# Fitting a minibinder to a DUF952 protein

The surface in question belongs to a DUF952 domain-containing protein from an Actinomycetes bacterium. It combines a largely hydrophobic helix, flanked by charged residues, with nearby strands and loops bearing prolines, histidines and aromatic rings. A 66-residue minibinder with three helices lies across it.

The target: MAVVLHLMPAAAWSALADGEPITNASLDTEGFIHCTDEPRVMLLVANAFYTSLPGAFIVARVDTDRLTSRCVWEAPAHISDTGQALAPQFPHVYGPIDRVAVIGTQAMVRDETGAFVGYESVAK

The starting binder: QPEYFYDKEERELNREIRREAKEVRKENGLSEGTLMHMSPKQRERFLVQMVRRLKKIMERREREKR

Folding the sequences together gives this model.
Amino acid sequence: MAVVLHLMPAAAWSALADGEPITNASLDTEGFIHCTDEPRVMLLVANAFYTSLPGAFIVARVDTDRLTSRCVWEAPAHISDTGQALAPQFPHVYGPIDRVAVIGTQAMVRDETGAFVGYESVAK
Amino acid sequence: QPEYFYDKEERELNREIRREAKEVRKENGLSEGTLMHMSPKQRERFLVQMVRRLKKIMERREREKR
Repeated sequence: MAVVLHLMPAAAWSALADGEPITNASLDTEGFIHCTDEPRVMLLVANAFYTSLPGAFIVARVDTDRLTSRCVWEAPAHISDTGQALAPQFPHVYGPIDRVAVIGTQAMVRDETGAFVGYESVAK
Repeated sequence: QPEYFYDKEERELNREIRREAKEVRKENGLSEGTLMHMSPKQRERFLVQMVRRLKKIMERREREKR
């Protein structure tokens, strides 16, 4: 069993109807939903791309054994190979994330400038 | 209280992570919120840059614990 992490606005999570799966625009443009399997990488992603967006964000913890969509760890297609042995792989979910696969959520903590400084108390 | 705030080592690491993310954006001439304007290829490239920086941070911290 592997657990992967998906970052999304808290408002979007709260807006899901009962049983409604998580989707993302990336399904239409890339064919998969971006995830990571490391909380530190997620914090890095949040601070690289999301600090200007207002509001709260959550991380959905996804049990890949409960997905009906394929989850594949893939290296980005565009990595030049100067660091070939160290190319990172990221979990990509090829389809919606089943609601039953979401085994928990954890809120991210932001400071006054919008920076992400960590995660709220443990929700496994 | 967030678990993050009680572990000094983890708080320091998260500060370094935040600084590196900001620097990667600056090095690539990006303003905040530009993710929605980047192609999938550009986003993947920036993510790889950030993960490599995180790995360097973690490697340095492991050496310093010795």

Every structure and verdict on binding here comes from computation, not experiment. Each mutant is built on the best design so far, called the template, and compared with it. Substitutions are always in the binder.

## 1. R43M

Problem: Binder R43, in helix 3, forms a salt bridge with target E30. What does R43M do?

Solution: The mutant scores below the template and cannot be placed reliably on the target. Methionine is long but uncharged, so losing the charge pair is a plausible cause.

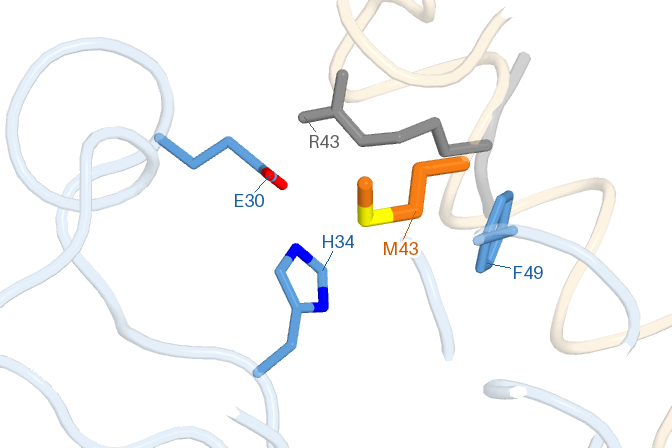
R43M near target E30, H34 and F49, with the old side chain in gray, the new one in orange and target residues in blue. Throughout, dashed lines are the polar contacts of just the one model drawn; only those that persist from model to model count as bonds in the text.

## 2. V48R/V51I

Problem: In helix 3, binder V48 rests on target P76 and P88, and binder V51 on target V41, P88 and F90. How does V48R/V51I fare?

Solution: It is predicted to bind worse, and its position is uncertain. A long, charged arginine may suit this nonpolar patch poorly, though the substitutions are not tested separately.

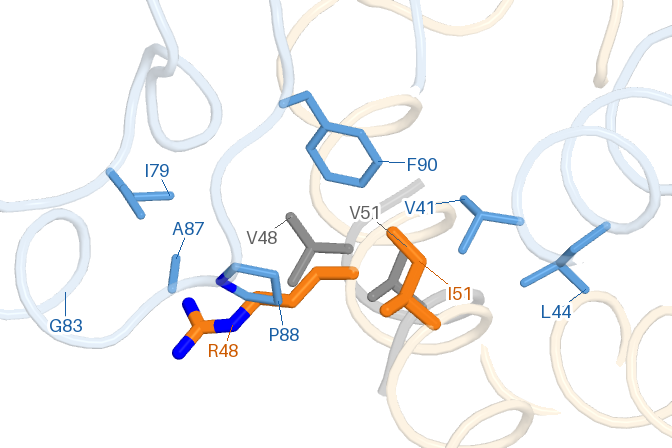
V48R and V51I with target V41, I79, P88 and F90.

## 3. P2Y

Problem: Binder P2, in the N-terminal loop, touches target V109. What follows from P2Y?

Solution: The mutant scores level with the template, which stays. The tyrosine lies against target E120 instead, apparently trading one peripheral contact for another.

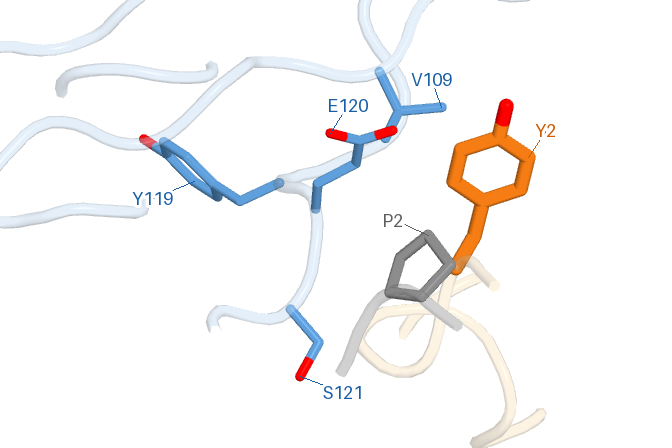
P2Y with target V109, Y119 and E120.

## 4. E32I/K41E/R43L

Problem: Binder E32, in helix 2, touches target S52, while binder K41 meets target H78 and binder R43 pairs with target E30. What comes of E32I/K41E/R43L?

Solution: The modelled interface deteriorates, with no dependable placement. Leucine, like methionine, cannot form the salt bridge, but the other substitutions may contribute.

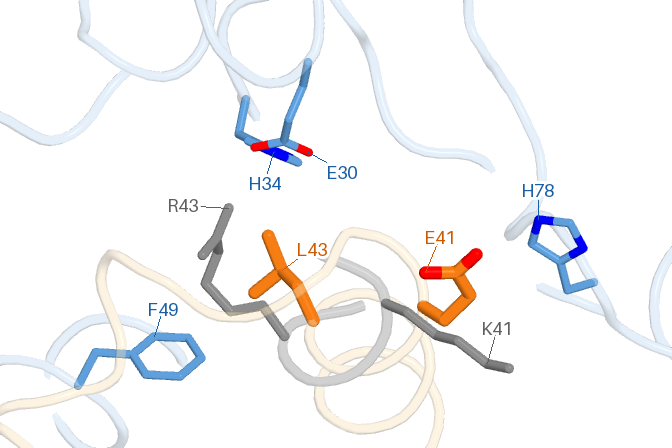
K41E and R43L with target E30, H34, F49 and H78.

## 5. Y4K/R43W

Problem: Binder Y4, in the N-terminal loop, grazes target Y119, and binder R43 again faces target E30. What is the effect of Y4K/R43W?

Solution: The mutant is predicted to bind more weakly, and how it docks is unclear. Every replacement of binder R43 has scored lower, which suggests its charge matters, although only R43M stands alone.

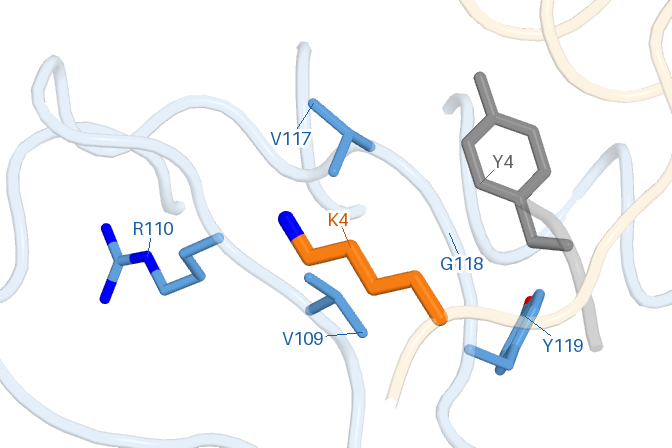
Y4K, laid onto the earlier design's pose, with target V109, V117 and Y119.

## 6. F5R/R18G

Problem: Binder F5, in the same loop, brushes target V117. Binder R18, in helix 1, lies on target N47 and A115. Where does F5R/R18G land?

Solution: It scores about the same, so the template is kept. Neither old side chain seems essential here, though the mutant's orientation is too uncertain to say more.

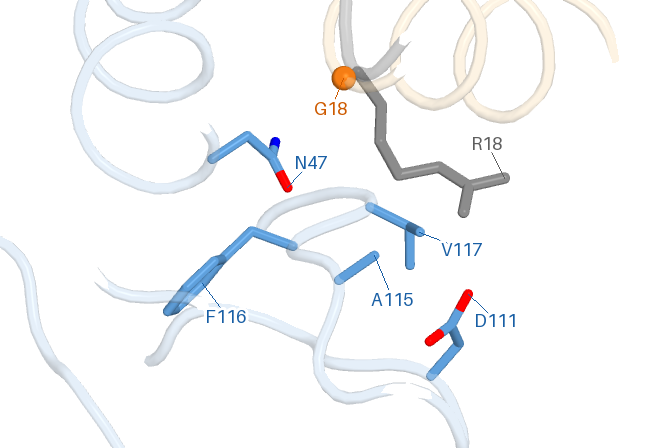
R18G with target N47, A115 and V117.

## 7. R18Q/K41E

Problem: Binder R18 contacts target N47 and A115, and binder K41, early in helix 3, contacts target H78. What happens with R18Q/K41E?

Solution: Predicted binding hardly changes, and the template stands. The placement is again unreliable, but neither positive charge appears crucial, perhaps because neither was in a salt bridge with the target.

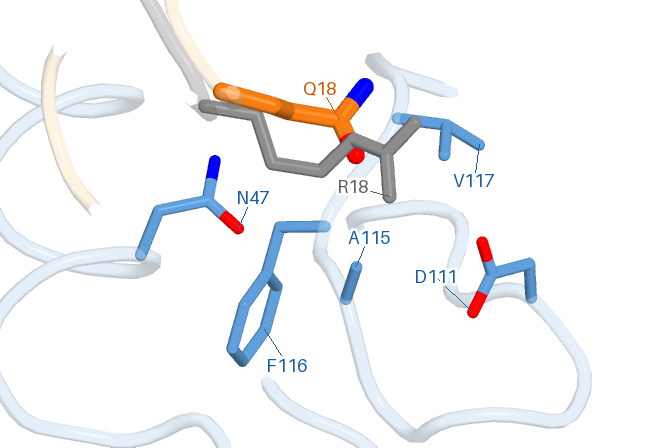
R18Q with target N47, A115 and F116.

## 8. E10L/N14H

Problem: In helix 1, binder E10 makes a salt bridge with target R40, and binder N14 sits against target L43. How does E10L/N14H compare?

Solution: The two score alike, and the template remains. The binder shifts, putting its leucine on target R40 and its histidine on target V117. Binder L47 gains target F49, while binder L13 leaves target R40 and binder R18 leaves target N47. Gains and losses may simply cancel.

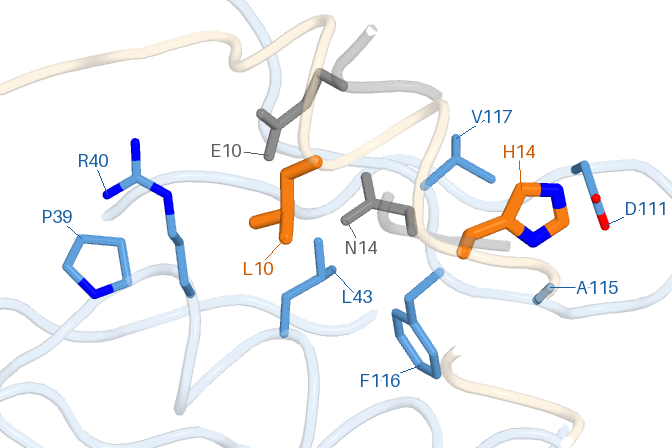
E10L and N14H, with the old binder laid onto the new pose, near target R40, L43 and V117.

## 9. K41E/V51I

Problem: Binder K41 touches target H78, and binder V51 nestles among target V41, P88 and F90. What does K41E/V51I bring?

Solution: The modelled interface holds steady, so neither substitution is adopted. Both new residues keep the old partners as the binder shifts. Binder E44 gains a hydrogen bond to target H78, and binder L47 reaches target V45 and F49. Isoleucine seems tolerated here, which makes V48R the likelier problem in mutant 2.

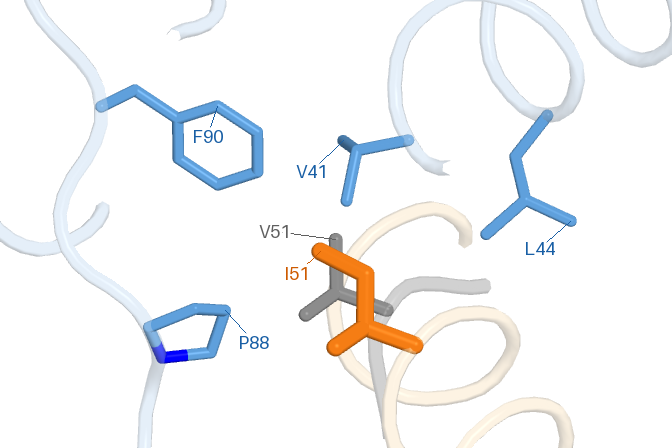
V51I with target V41, L44, P88 and F90.

## 10. E32D/F46V

Problem: Binder E32 lies against target S52, and binder F46, in helix 3, against target F49. What happens when E32D/F46V shortens both?

Solution: The mutant is predicted to bind better and becomes the template. Both residues keep their partners, and binder R25 gains a hydrogen bond to the backbone of target N47. Smaller side chains may let the binder settle differently, but neither can be credited alone.

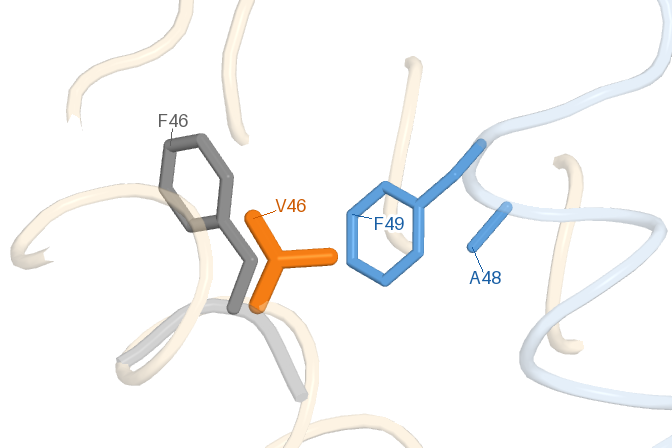
F46V with target A48 and F49.

## 11. A21V/K55R

Problem: Binder A21, in helix 1, now only skims target L44 and N47. Binder K55, in helix 3, has no stable target contact. How does A21V/K55R perform?

Solution: The modelled interface improves, and both substitutions carry forward. The valine presses on target L44, N47 and A48, the arginine reaches target P88, and binder L35 gains target F49. Better filling of space probably outweighs binder R25 losing its hydrogen bonds to target N47 and T51.

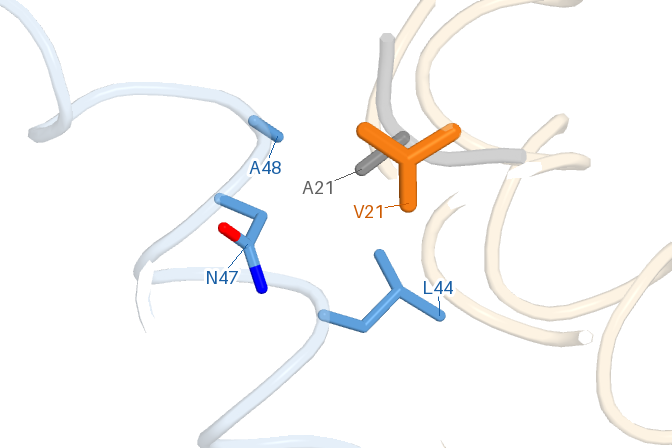
A21V with target L44, N47 and A48.

## 12. P40D/K41G

Problem: At the start of helix 3, binder P40 lightly touches target H78, and binder K41 leans on it. What does P40D/K41G change?

Solution: This mutant scores above the template and replaces it. The aspartate hydrogen-bonds to target N24 and lies against target H34, while the glycine's backbone bonds to target E30. Binder E44 escapes the like charge of target E30, hydrogen-bonds to target H34 and touches target F90. Binder M38 and L47 leave target F49, but the new polar network likely more than compensates.

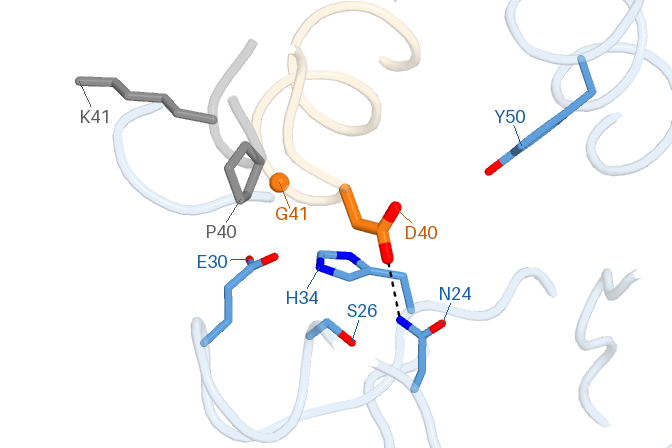
P40D and K41G, with the old binder laid onto the new pose, near target N24, E30 and H34.

## 13. E44K/R52N/L54Y

Problem: Along helix 3, binder E44 hydrogen-bonds to target H34 and H92, binder R52 forms a salt bridge with target D81, and binder L54 rests on target R40. What results from E44K/R52N/L54Y?

Solution: The mutant is predicted to bind worse. The lysine keeps only target P76, the asparagine just grazes target P88, and binder D40 and G41 lose their hydrogen bonds. The tyrosine bonds to target E38 and spreads over target V41 and L44, apparently too little in return. Lysine cannot accept hydrogen bonds from histidines as glutamate can, which may be part of the cost.

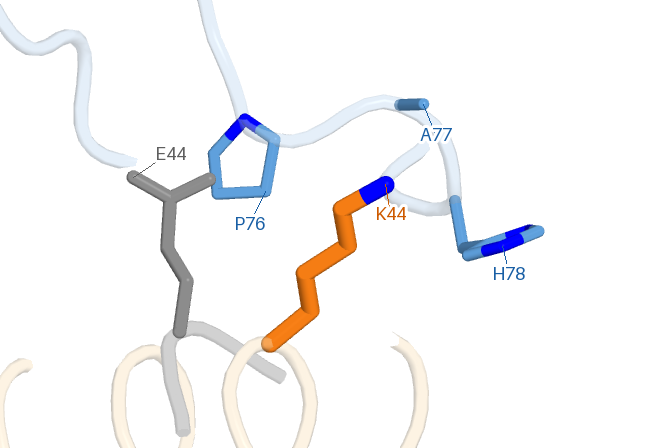
E44K, with the old binder laid onto the new pose, near target P76, A77 and H78.

## 14. L13F/E44A/V51N

Problem: Binder L13, in helix 1, lies on target R40. Binder E44 engages target H34 and H92, and binder V51 contacts target V41, P88 and F90. What about L13F/E44A/V51N?

Solution: The modelled interface deteriorates sharply. The phenylalanine stays on target R40, but the alanine touches only target P76 and I79, and the asparagine only target P88. Binder D40 and G41 again lose their hydrogen bonds, and D40 ends up near the like charge of target E30. Dismantling the polar network and putting an amide in a hydrophobic site probably both hurt.

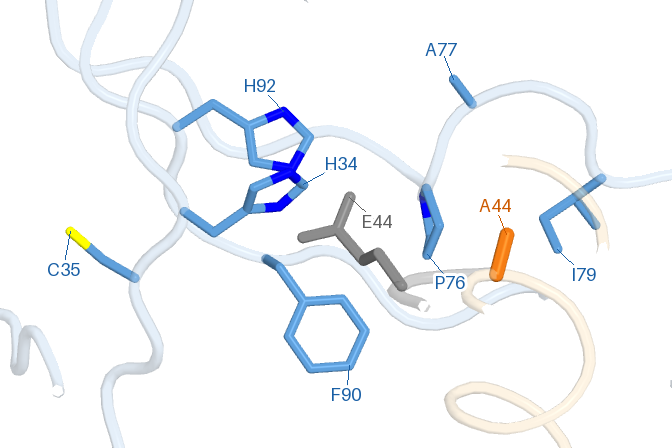
E44A with target H34, P76, I79 and H92.

## 15. L30V/V48A/M58V

Problem: Binder L30, in a loop, makes no lasting target contact. In helix 3, binder V48 meets target P76, I79, P88 and F90, and binder M58 skims target R40. How does L30V/V48A/M58V turn out?

Solution: It is predicted to bind more tightly and takes over as template. The alanine retains target P88 and F90, while neither new valine changes its contacts. Binder Y6, R18 and D40 gain target L43, A115 and S26 respectively, as binder V46 and R55 lose target F49 and P88. Less bulk may allow better seating, though no substitution is isolated.

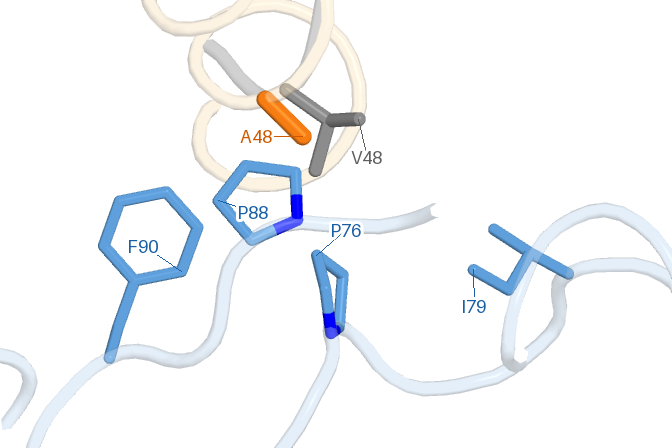
V48A with target P76, I79, P88 and F90.

## 16. I17V

Problem: Binder I17, in helix 1, sits on target L44. What does removing one carbon with I17V do?

Solution: The mutant scores above the template and is carried forward. Valine touches the same target leucine, so the contacts do not explain the gain.

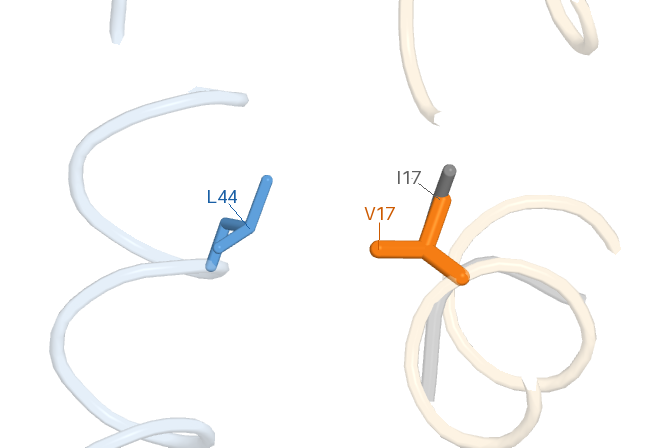
I17V with target L44.

## 17. Y4R/L13Y/L35F

Problem: Binder Y4 now covers target V109 and V117, binder L13 lies on target R40, and binder L35, in helix 2, meets target F49. What is the verdict on Y4R/L13Y/L35F?

Solution: It scores far below the template. The tyrosine keeps target R40 and the phenylalanine adds target L53, but the arginine finds no stable partner. Binder Y6 leaves target Y119, and binder N14 loses target L43 and its backbone hydrogen bond to target F116. The N-terminal region seems to loosen, whether through the lost ring or the added bulk.

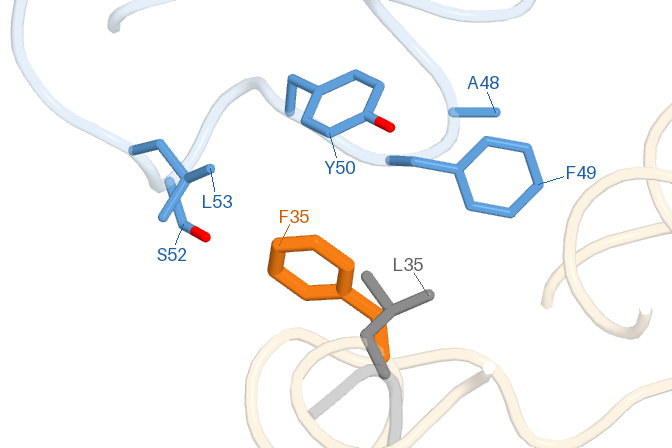
L35F with target F49, Y50 and L53.

## 18. N14V/A48Y

Problem: Binder N14 touches target L43 and hydrogen-bonds to the backbone of target F116. Binder A48 sits against target P88 and F90. How does N14V/A48Y do?

Solution: The mutant is predicted to bind much more weakly. The tyrosine adds target P76 and I79, but the valine, whose side chain cannot hydrogen-bond, holds no steady contact. Binder Y6, R18 and R45 lose target Y119, N47 and A77 respectively. The ring may wedge the surfaces apart, or the missing amide may release helix 1.

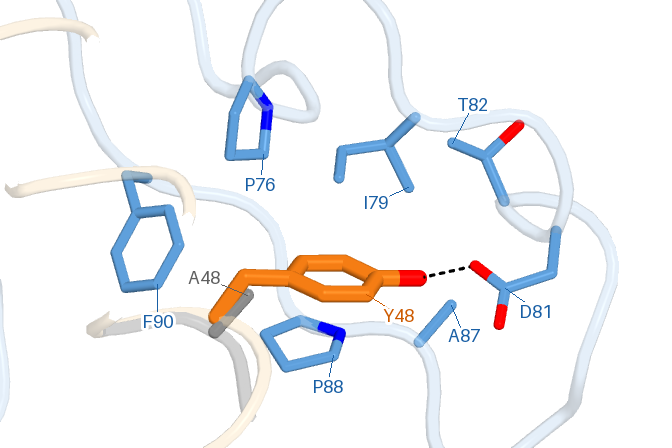
A48Y with target P76, I79, P88 and F90.

## The resulting design

The best design is mutant 16, carrying I17V/A21V/L30V/E32D/P40D/K41G/F46V/V48A/K55R/M58V. Its interface is confidently modelled, and it is predicted to bind far better than the starting binder.

Its sequence: QPEYFYDKEERELNREVRREVKEVRKENGVSDGTLMHMSDGQRERVLAQMVRRLRKIVERREREKR

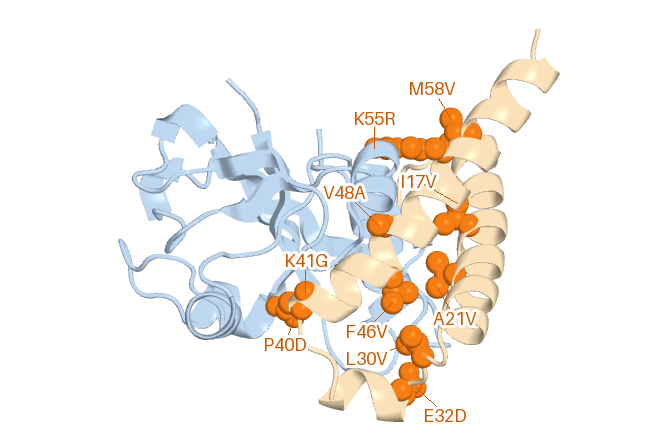
The final complex, with the target in pale blue, the binder in pale orange and side chains that differ from the start as orange spheres.

## What the predictions favor

On the hydrophobic center, the predictions favor compact nonpolar side chains: binder V17 and V21 on target L44, and binder A48 and V51 on target P88 and F90. Binder L35, L47, M50 and L54 fill out the surface around target V41, L44, V45 and F49.

Beside it, they favor a polar network, with binder E44 accepting hydrogen bonds from target H34 and H92, binder D40 bonding to target N24, and the backbone of binder G41 meeting target E30. Arginine is preferred at binder position 43, although that evidence comes from the starting design, and it now lies on target F49.

At the edges, the best model sets the rings of binder Y4 and Y6 on the target's C-terminal strands and the amide of binder N14 against the backbone of target F116. Binder E10 and R55 form salt bridges with target R40 and E38.

The changes to avoid, mostly judged in combination, are removing binder E44 or R43, placing large side chains at binder position 48 or a polar one at 51, and disturbing binder Y4 and N14 once they are seated.